The target is a bacteriocin immunity protein from Lactococcus.

Target sequence: MEKFAISNDQEFLEILYNYALNLNIKDRERKIVQLGRKELENKVYSLSVANRMVASFQREAISSRLSKDTSVLYNSLKDYISKNIPLGTPRVAGINAAYDL

Starting nanobody, numbered sequentially along the chain: QVQLQESGGGLVQPGGSLRLSCAASGSTSSISTMGWYRQAPGKQRELVAAINRAGDTIYADSVKGRFTISRDNAKNTVYLQMNSLKPEDTAVYYCTAQIGSRFAAYWGQGTQVTVSS

Backbone model:
Amino acid sequence: MEKFAISNDQEFLEILYNYALNLNIKDRERKIVQLGRKELENKVYSLSVANRMVASFQREAISSRLSKDTSVLYNSLKDYISKNIPLGTPRVAGINAAYDL
Amino acid sequence: QVQLQESGGGLVQPGGSLRLSCAASGSTSSISTMGWYRQAPGKQRELVAAINRAGDTIYADSVKGRFTISRDNAKNTVYLQMNSLKPEDTAVYYCTAQIGSRFAAYWGQGTQVTVSS
Repeated sequence: MEKFAISNDQEFLEILYNYALNLNIKDRERKIVQLGRKELENKVYSLSVANRMVASFQREAISSRLSKDTSVLYNSLKDYISKNIPLGTPRVAGINAAYDL
Repeated sequence: QVQLQESGGGLVQPGGSLRLSCAASGSTSSISTMGWYRQAPGKQRELVAAINRAGDTIYADSVKGRFTISRDNAKNTVYLQMNSLKPEDTAVYYCTAQIGSRFAAYWGQGTQVTVSS
């Protein structure tokens, strides 16, 4: 599955700035991207932001397929969580983390 | 590496107009999307507008109908025509460019736009 590495919080933030500019993603997907960016700018813990974005994309995917470019971001966020999660961090599945759109 | 140079900011009365320009130089062949963010004092940066090489555009709801983004691909320059300016448009405006599908974003230094009587 196509994905990219997210190495640190600054890179994560820059990725979200760039994804907000991506004209090939759906409006609701862009809204999720911008909400995540705003939380990162407010210094919210980056794994929490990644979890909320993943939950939000999962909810969107129930009703319609994610755009190709958003699917890449989604996979990359899941990889970021998997590689960086400390023991005891709440799982995305089964939590009410998703953004209100 | 890409360098972005904004111009066209300034002081203008409410209802007035300004045109911002942003010229890209350096390794510009990979630039896909160019756009503008703005940041008012005490606020977070917000997306204003973006345009791809094909001329497709997006706008923030707050500027639709008043701002027009355009692009000269041969000059690697993006323009933001700002009409019917309001005090709430007062901000530093940052040009940004996206290289390819990867995530190297480039930012200009910013240009101040002040809308005040």

All structures and binding effects here are computer predictions, not measurements.

For the binder carrying D56Q and T57M in CDR2 and Q98S in CDR3, predicted association with the target is strongly disfavored relative to the starting nanobody. Originally, Asp56 and Thr57 only graze the target's Leu23, while Gln98 rests against its Asn18. The variant has no reliable bound arrangement, so there are no new contacts to compare and no way to single out one substitution. The starting nanobody remains the incumbent.

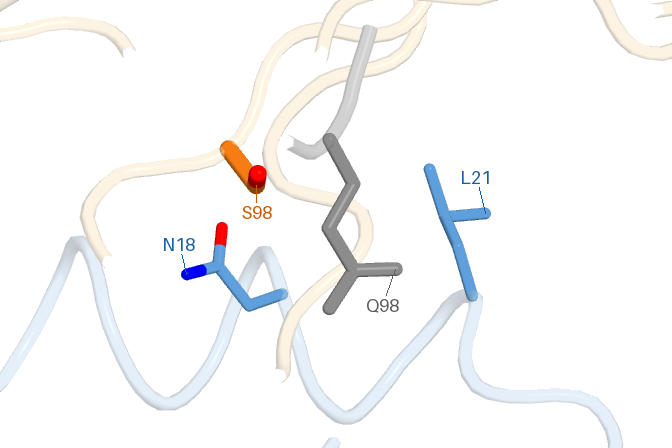
Q98S beside target Asn18 and Leu21, with the old side chain in gray, the new one in orange and target residues in blue. Dashes in these pictures mark polar contacts in a single prediction; a bond that most other predictions lack is treated as absent in the text.

T33S, in CDR1, makes predicted binding stronger. Thr33 packs against the target's Leu21; serine keeps that contact and adds a hydrogen bond to the Leu21 backbone. The binder's Leu47 also gains contact with target Ala20, and its Gln98 with target Asn22. Both threonine and serine carry a hydroxyl, so losing the methyl plausibly lets that group settle into a better position. This design becomes the incumbent.

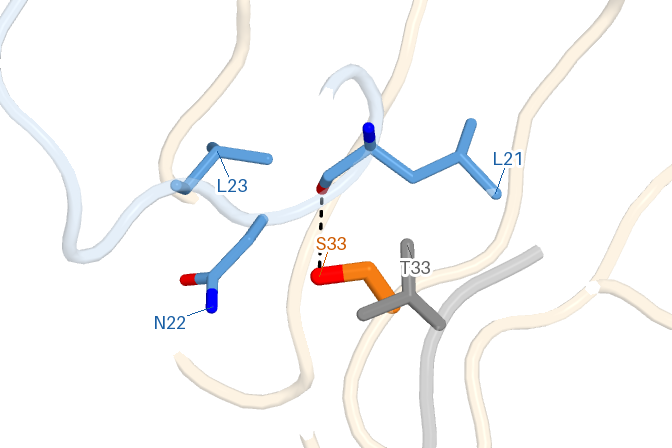
T33S with target Leu21, Asn22 and Leu23.

Next, the CDR3 variant F103H versus the incumbent: the variant is predicted to bind far more weakly. Phe103 uses its backbone to hydrogen-bond with the target's Asn18, whereas the histidine design yields no trustworthy complex. Histidine has the same backbone atoms and a more polar ring, but the contacts don't explain so large a drop. Phe103 stays.

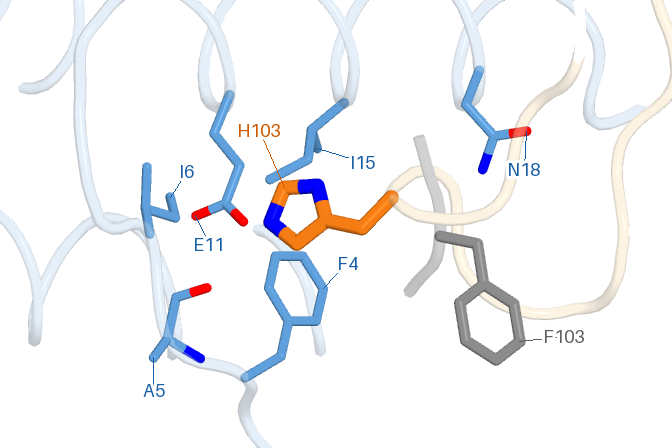
F103H laid onto the earlier design's pose, near target Phe4, Ile15 and Asn18.

Relative to the incumbent, G35R in CDR1 seems to leave predicted complex formation about unaffected. Gly35 lies just within reach of the target's Leu21. Arginine instead forms a salt bridge with target Glu14, lies against Tyr17 and hydrogen-bonds to Asn18, but the nanobody now docks differently. These attractive contacts belong to an alternative arrangement that offers no net gain, and the substitution is not kept.

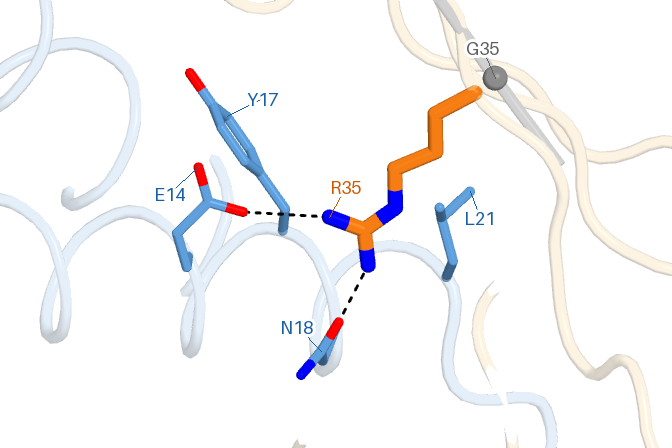
G35R with target Glu14, Tyr17, Asn18 and Leu21, the old binder laid onto the new pose.

Judged against the incumbent, the design with I58M in CDR2 and F103Q and A105L in CDR3 has a predicted hold that is neither firmer nor looser. Met58 meets target Leu23 and Arg30 just as isoleucine does. Gln103 preserves the backbone hydrogen bond to target Asn18 and touches Phe4, so a polar residue can be accommodated here, at least in this combination. Leu105 extends alanine's contact with target Asn18 to Tyr17 and Leu21, while the binder's Gln98 loses Leu21 and gains a hydrogen bond to Asn18. Gains and losses may cancel, and the incumbent stands.

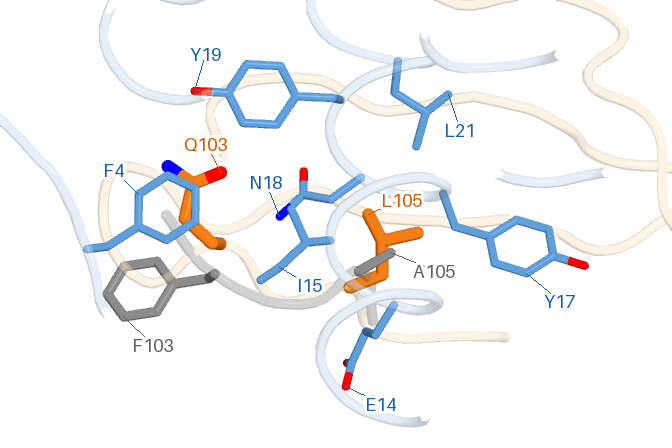
F103Q and A105L among target residues including Phe4, Tyr17, Asn18 and Leu21.

With S33V in CDR1, predicted association is disfavored relative to the incumbent. Valine contacts the target's Leu21 and Leu23, but has no hydroxyl to sustain serine's hydrogen bond to the Leu21 backbone. The binder's Leu47 also loses target Ala20, and its Gln98 loses Asn18 and Leu21. Even beside these leucines, a small hydrogen-bond donor appears more useful than a branched hydrophobic group. Ser33 is retained.

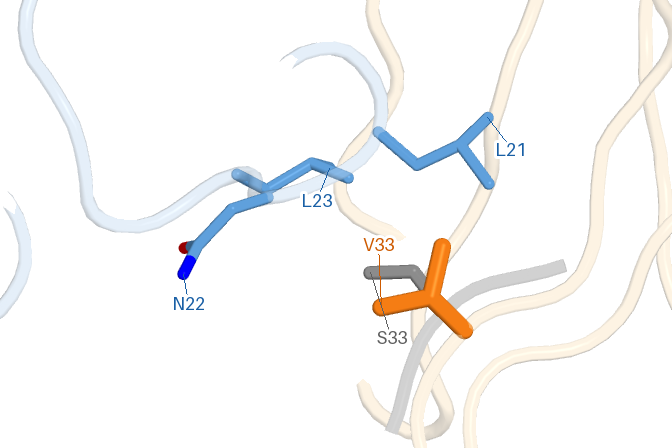
S33V beside target Leu21, Asn22 and Leu23.

Together, I58W in CDR2 and A104F and A105G in CDR3 make computed binding stronger. Trp58 gives up isoleucine's contact with target Leu23 but stays against Arg30, and a broad aromatic ring is generally a good partner for arginine. Phe104 and Gly105 only skim target Asn18, which Ala105 had packed against. Meanwhile, the binder's Leu47 gains contact with target Leu21, and its Phe103 with Ile15. The benefit could come from the tryptophan, from a resettled CDR3 or from both. All three substitutions pass into the new incumbent.

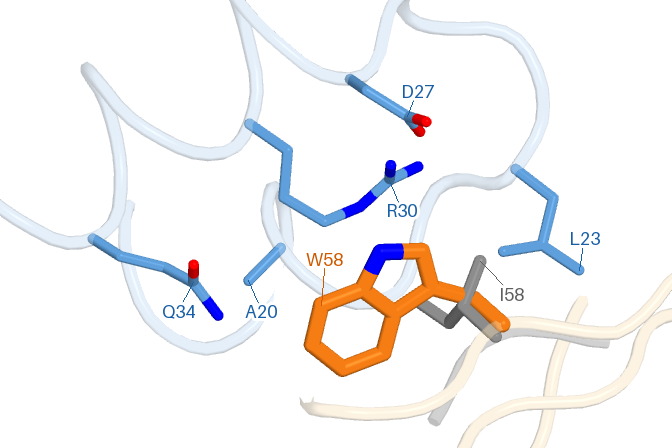
I58W with target residues including Leu23, Asp27 and Arg30.

As for the CDR3 variant R102H versus the incumbent, the two are expected to bind about equally. Arg102 forms a salt bridge with the target's Glu2 and leans on Phe4. Histidine loses the bridge but nestles against target Phe4, Tyr19 and Val72. The binder's Ser101 gains a backbone hydrogen bond to target Asn22 and Phe104 reaches Glu14, while Phe103 loses Ile15. The salt bridge looks replaceable by other contacts, but Arg102 stays in the incumbent.

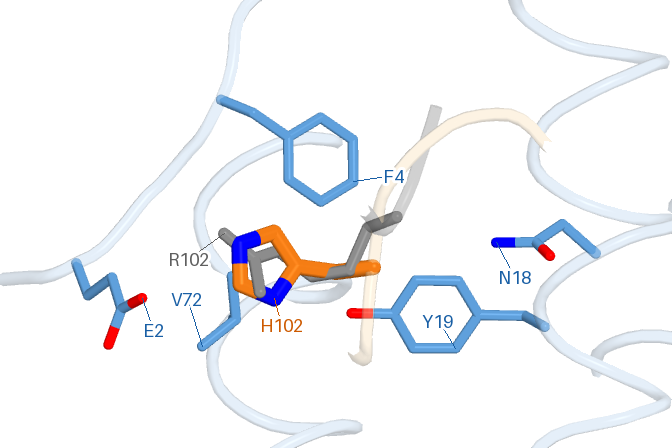
R102H with target Glu2, Phe4, Asn18, Tyr19 and Val72.

Relative to the incumbent, combining G35L, W58E and Q98S, one in each CDR, is predicted to strongly disfavor complex formation. The nanobody docks differently. Glu58 leaves target Arg30 for Tyr17, Ala20 and Leu21, adding a hydrogen bond to Gln34 and a salt bridge with Arg37. Leu35 hardly reaches target Tyr17, and Ser98 trades contact with Leu21 and Asn22 for a hydrogen bond to Asn18. The new polar contacts apparently cannot make up for abandoning the earlier fit, and none of these substitutions is kept.

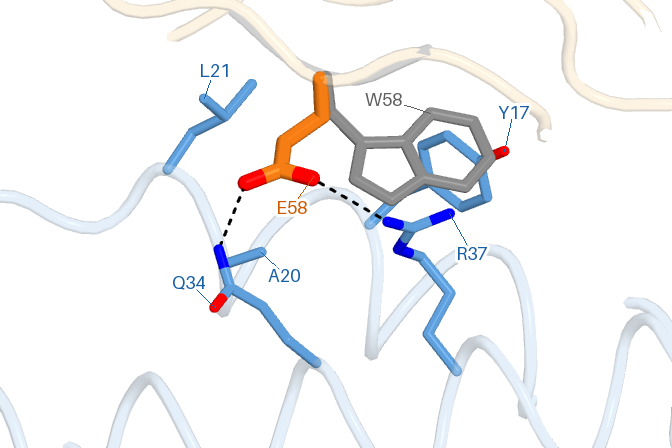
W58E with target Tyr17, Ala20, Leu21, Gln34 and Arg37, the old binder laid onto the new pose.

With S33G in CDR1 and D56Y and T57F in CDR2, the modelled hold on the target is much looser than the incumbent's. Glycine loses both the packing and the hydrogen bond that Ser33 makes with target Leu21, and the binder's Gln98 loses Leu21 too. The aromatic rings at 56 and 57 remain as marginal to target Leu23 as their predecessors. Removing the serine is the likeliest cause, though it isn't isolated here, and the incumbent is unchanged.

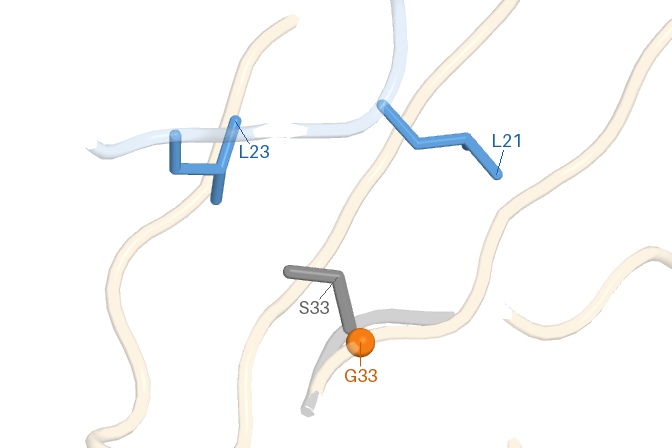
S33G next to target Leu21 and Leu23.

For the binder carrying N52G, D56A and W58S, all in CDR2, computed association is strongly disfavored relative to the incumbent. Asn52 normally sits against target Leu23 and Trp58 against Arg30, and their smaller replacements scarcely reach either. Ala56 does move into contact with Leu23, but that seems poor compensation for the surface removed. This design is set aside.

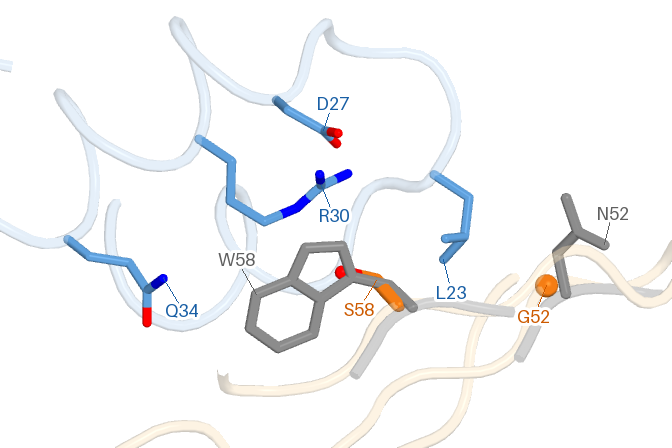
W58S and N52G with target Leu23, Asp27, Arg30 and Gln34.

G35S, in CDR1, makes predicted binding far weaker. Gly35 only brushes the target's Leu21, yet with serine no convincing complex emerges. Since the arginine and leucine designs both dock differently, the original arrangement may leave no room for a side chain here. A residue can matter while contributing almost no contact, and Gly35 stays.

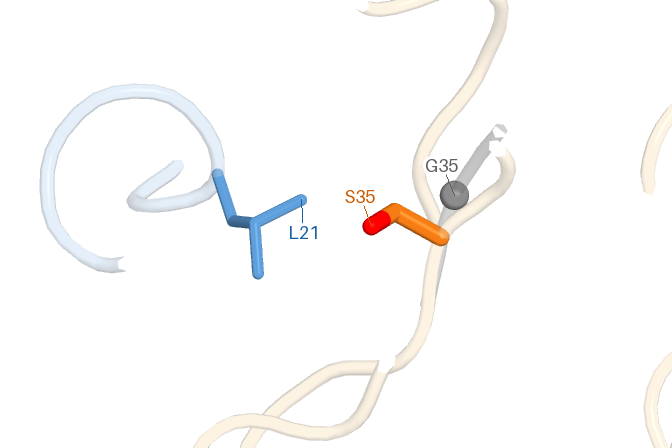
G35S beside target Leu21.

Comparing the CDR3 variant T96W, Q98W and R102N with the incumbent, the variant is predicted to bind much more weakly. Trp96 expands threonine's contact with target Leu21 to Tyr17 and Asn18, hydrogen-bonding to the latter. Trp98 keeps target Asn22 but swaps Leu21 for Asn18, and Asn102 makes no lasting contact in place of arginine's with Glu2 and Phe4. In the binder's framework, Gln44 loses target Glu41 and Trp107 loses its hydrogen bond to Glu14. The bulky rings may be displacing their surroundings. The incumbent stands.

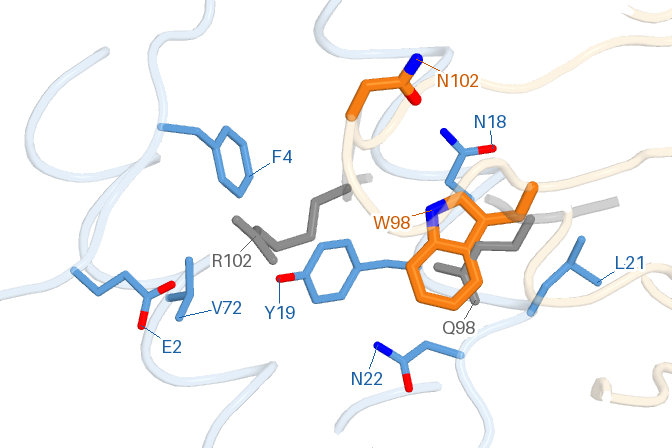
Q98W and R102N among target residues including Glu2, Phe4, Asn18, Leu21 and Asn22.

Relative to the incumbent, Q98T, R102H and F103I in CDR3 seem to favor complex formation in the predictions. Thr98 keeps target Leu21 and exchanges Asn22 for Asn18. His102 leaves target Glu2 and Phe4 for Tyr19 and Asn22. Ile103 preserves phenylalanine's packing on target Phe4 and Ile15 and its backbone hydrogen bond to Asn18, while the binder's Asp56 closes on Leu23. R102H alone made little difference, so the gain probably involves the other substitutions or their combination, perhaps because compact side chains fit this stretch better. This becomes the incumbent.

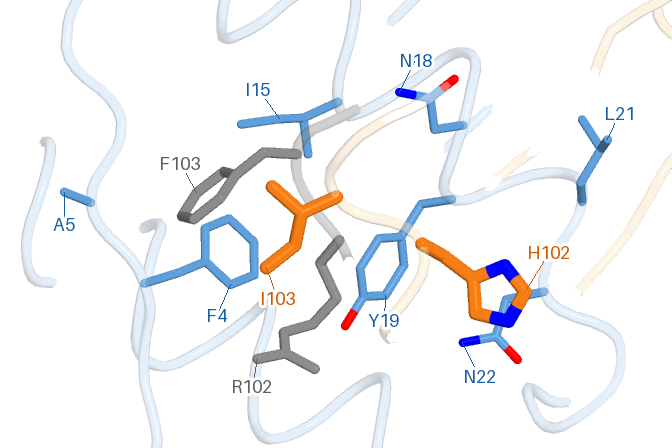
R102H and F103I with target residues including Phe4, Ile15, Asn18, Tyr19 and Asn22.

Judged against the incumbent, the design with D56S and W58Q in CDR2 and T96W in CDR3 has a far looser predicted hold. Ser56 draws back from target Leu23, although Gln58 touches both Leu23 and Arg30. Trp96 again spreads over target Tyr17, Asn18 and Leu21 and hydrogen-bonds to Asn18. However, the binder's Ser33 loses its packing and hydrogen bond with Leu21, and His102 loses Tyr19 while gaining a backbone hydrogen bond to Asn18. Both Trp96 designs sacrifice established contacts, suggesting crowding, though neither tests it alone. These substitutions are dropped.

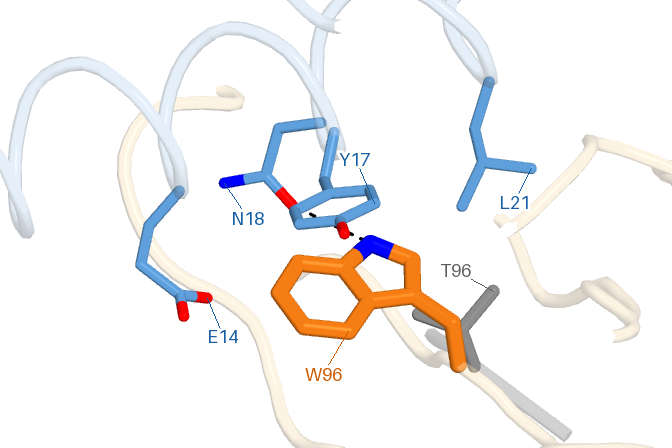
T96W with target Glu14, Tyr17, Asn18 and Leu21.

For the binder carrying G105N in CDR3, predicted association is disfavored relative to the incumbent. Gly105 hardly meets target Asn18, whereas asparagine packs against it and forms a hydrogen bond. In exchange, the binder's Ala50 loses target Leu21, and His102 loses Tyr19 and Asn22. Leucine was tolerated here in an earlier combination, so size alone is an unlikely explanation; the new bond may pull this loop out of position. Gly105 stays.

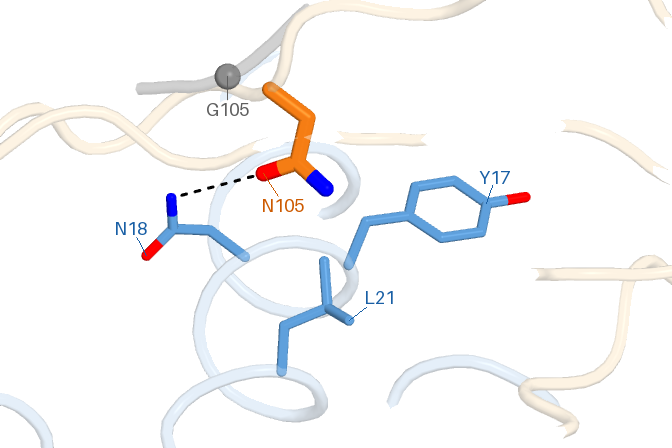
G105N beside target Tyr17, Asn18 and Leu21.

The best design overall carries T33S, I58W, Q98T, R102H, F103I, A104F and A105G. It is predicted to bind far better than the starting nanobody, with a confidently modelled interface.

Final sequence: QVQLQESGGGLVQPGGSLRLSCAASGSTSSISSMGWYRQAPGKQRELVAAINRAGDTWYADSVKGRFTISRDNAKNTVYLQMNSLKPEDTAVYYCTATIGSHIFGYWGQGTQVTVSS

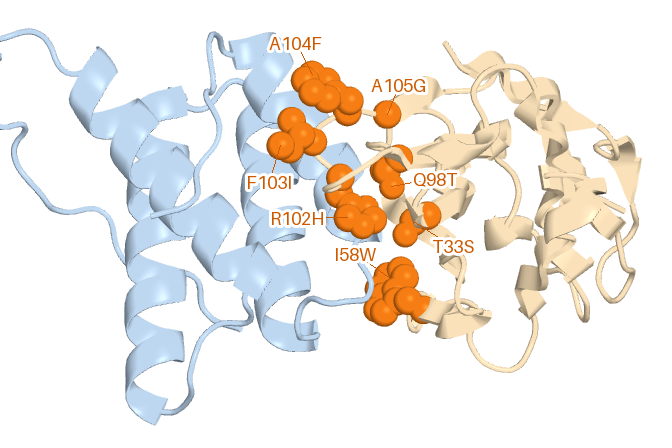
The final complex, with the target in pale blue, the binder in pale orange and side chains that differ from the start as orange spheres.

The predictions favor a binder that closely surrounds the target's Leu21, using Ser33, Tyr37, Leu47, Ala50, Thr96 and Thr98. The best-supported preferences are a small hydroxyl side chain at 33, bonding to the Leu21 backbone, and glycine at 35. The framework carries much of the rest: binder Tyr37, Arg45 and Trp107 meet target Tyr17, Trp107 bonds to Glu14, and Gln44 engages Lys38, Glu41 and Asn42. Those framework positions were never varied, so their alternatives are unknown.

In CDR2, the favored design covers target Leu23 with Asn52 and Asp56 and sets a large aromatic residue at 58 against Arg30. In CDR3, it uses compact threonines at 96 and 98, histidine at 102 against target Tyr19 and Asn22, and a hydrophobic residue at 103 against Phe4 and Ile15, with its backbone bonded to Asn18. Most of these preferences come from combined substitutions and are less certain.

The predictions argue against removing the hydroxyl at 33, adding a side chain at 35, or placing histidine at 103 or asparagine at 105. More tentatively, they disfavor shrinking 52 and 58 together or putting tryptophan at 96. On this target, an extra hydrogen bond or salt bridge brings no predicted gain when it disturbs the fit around Leu21.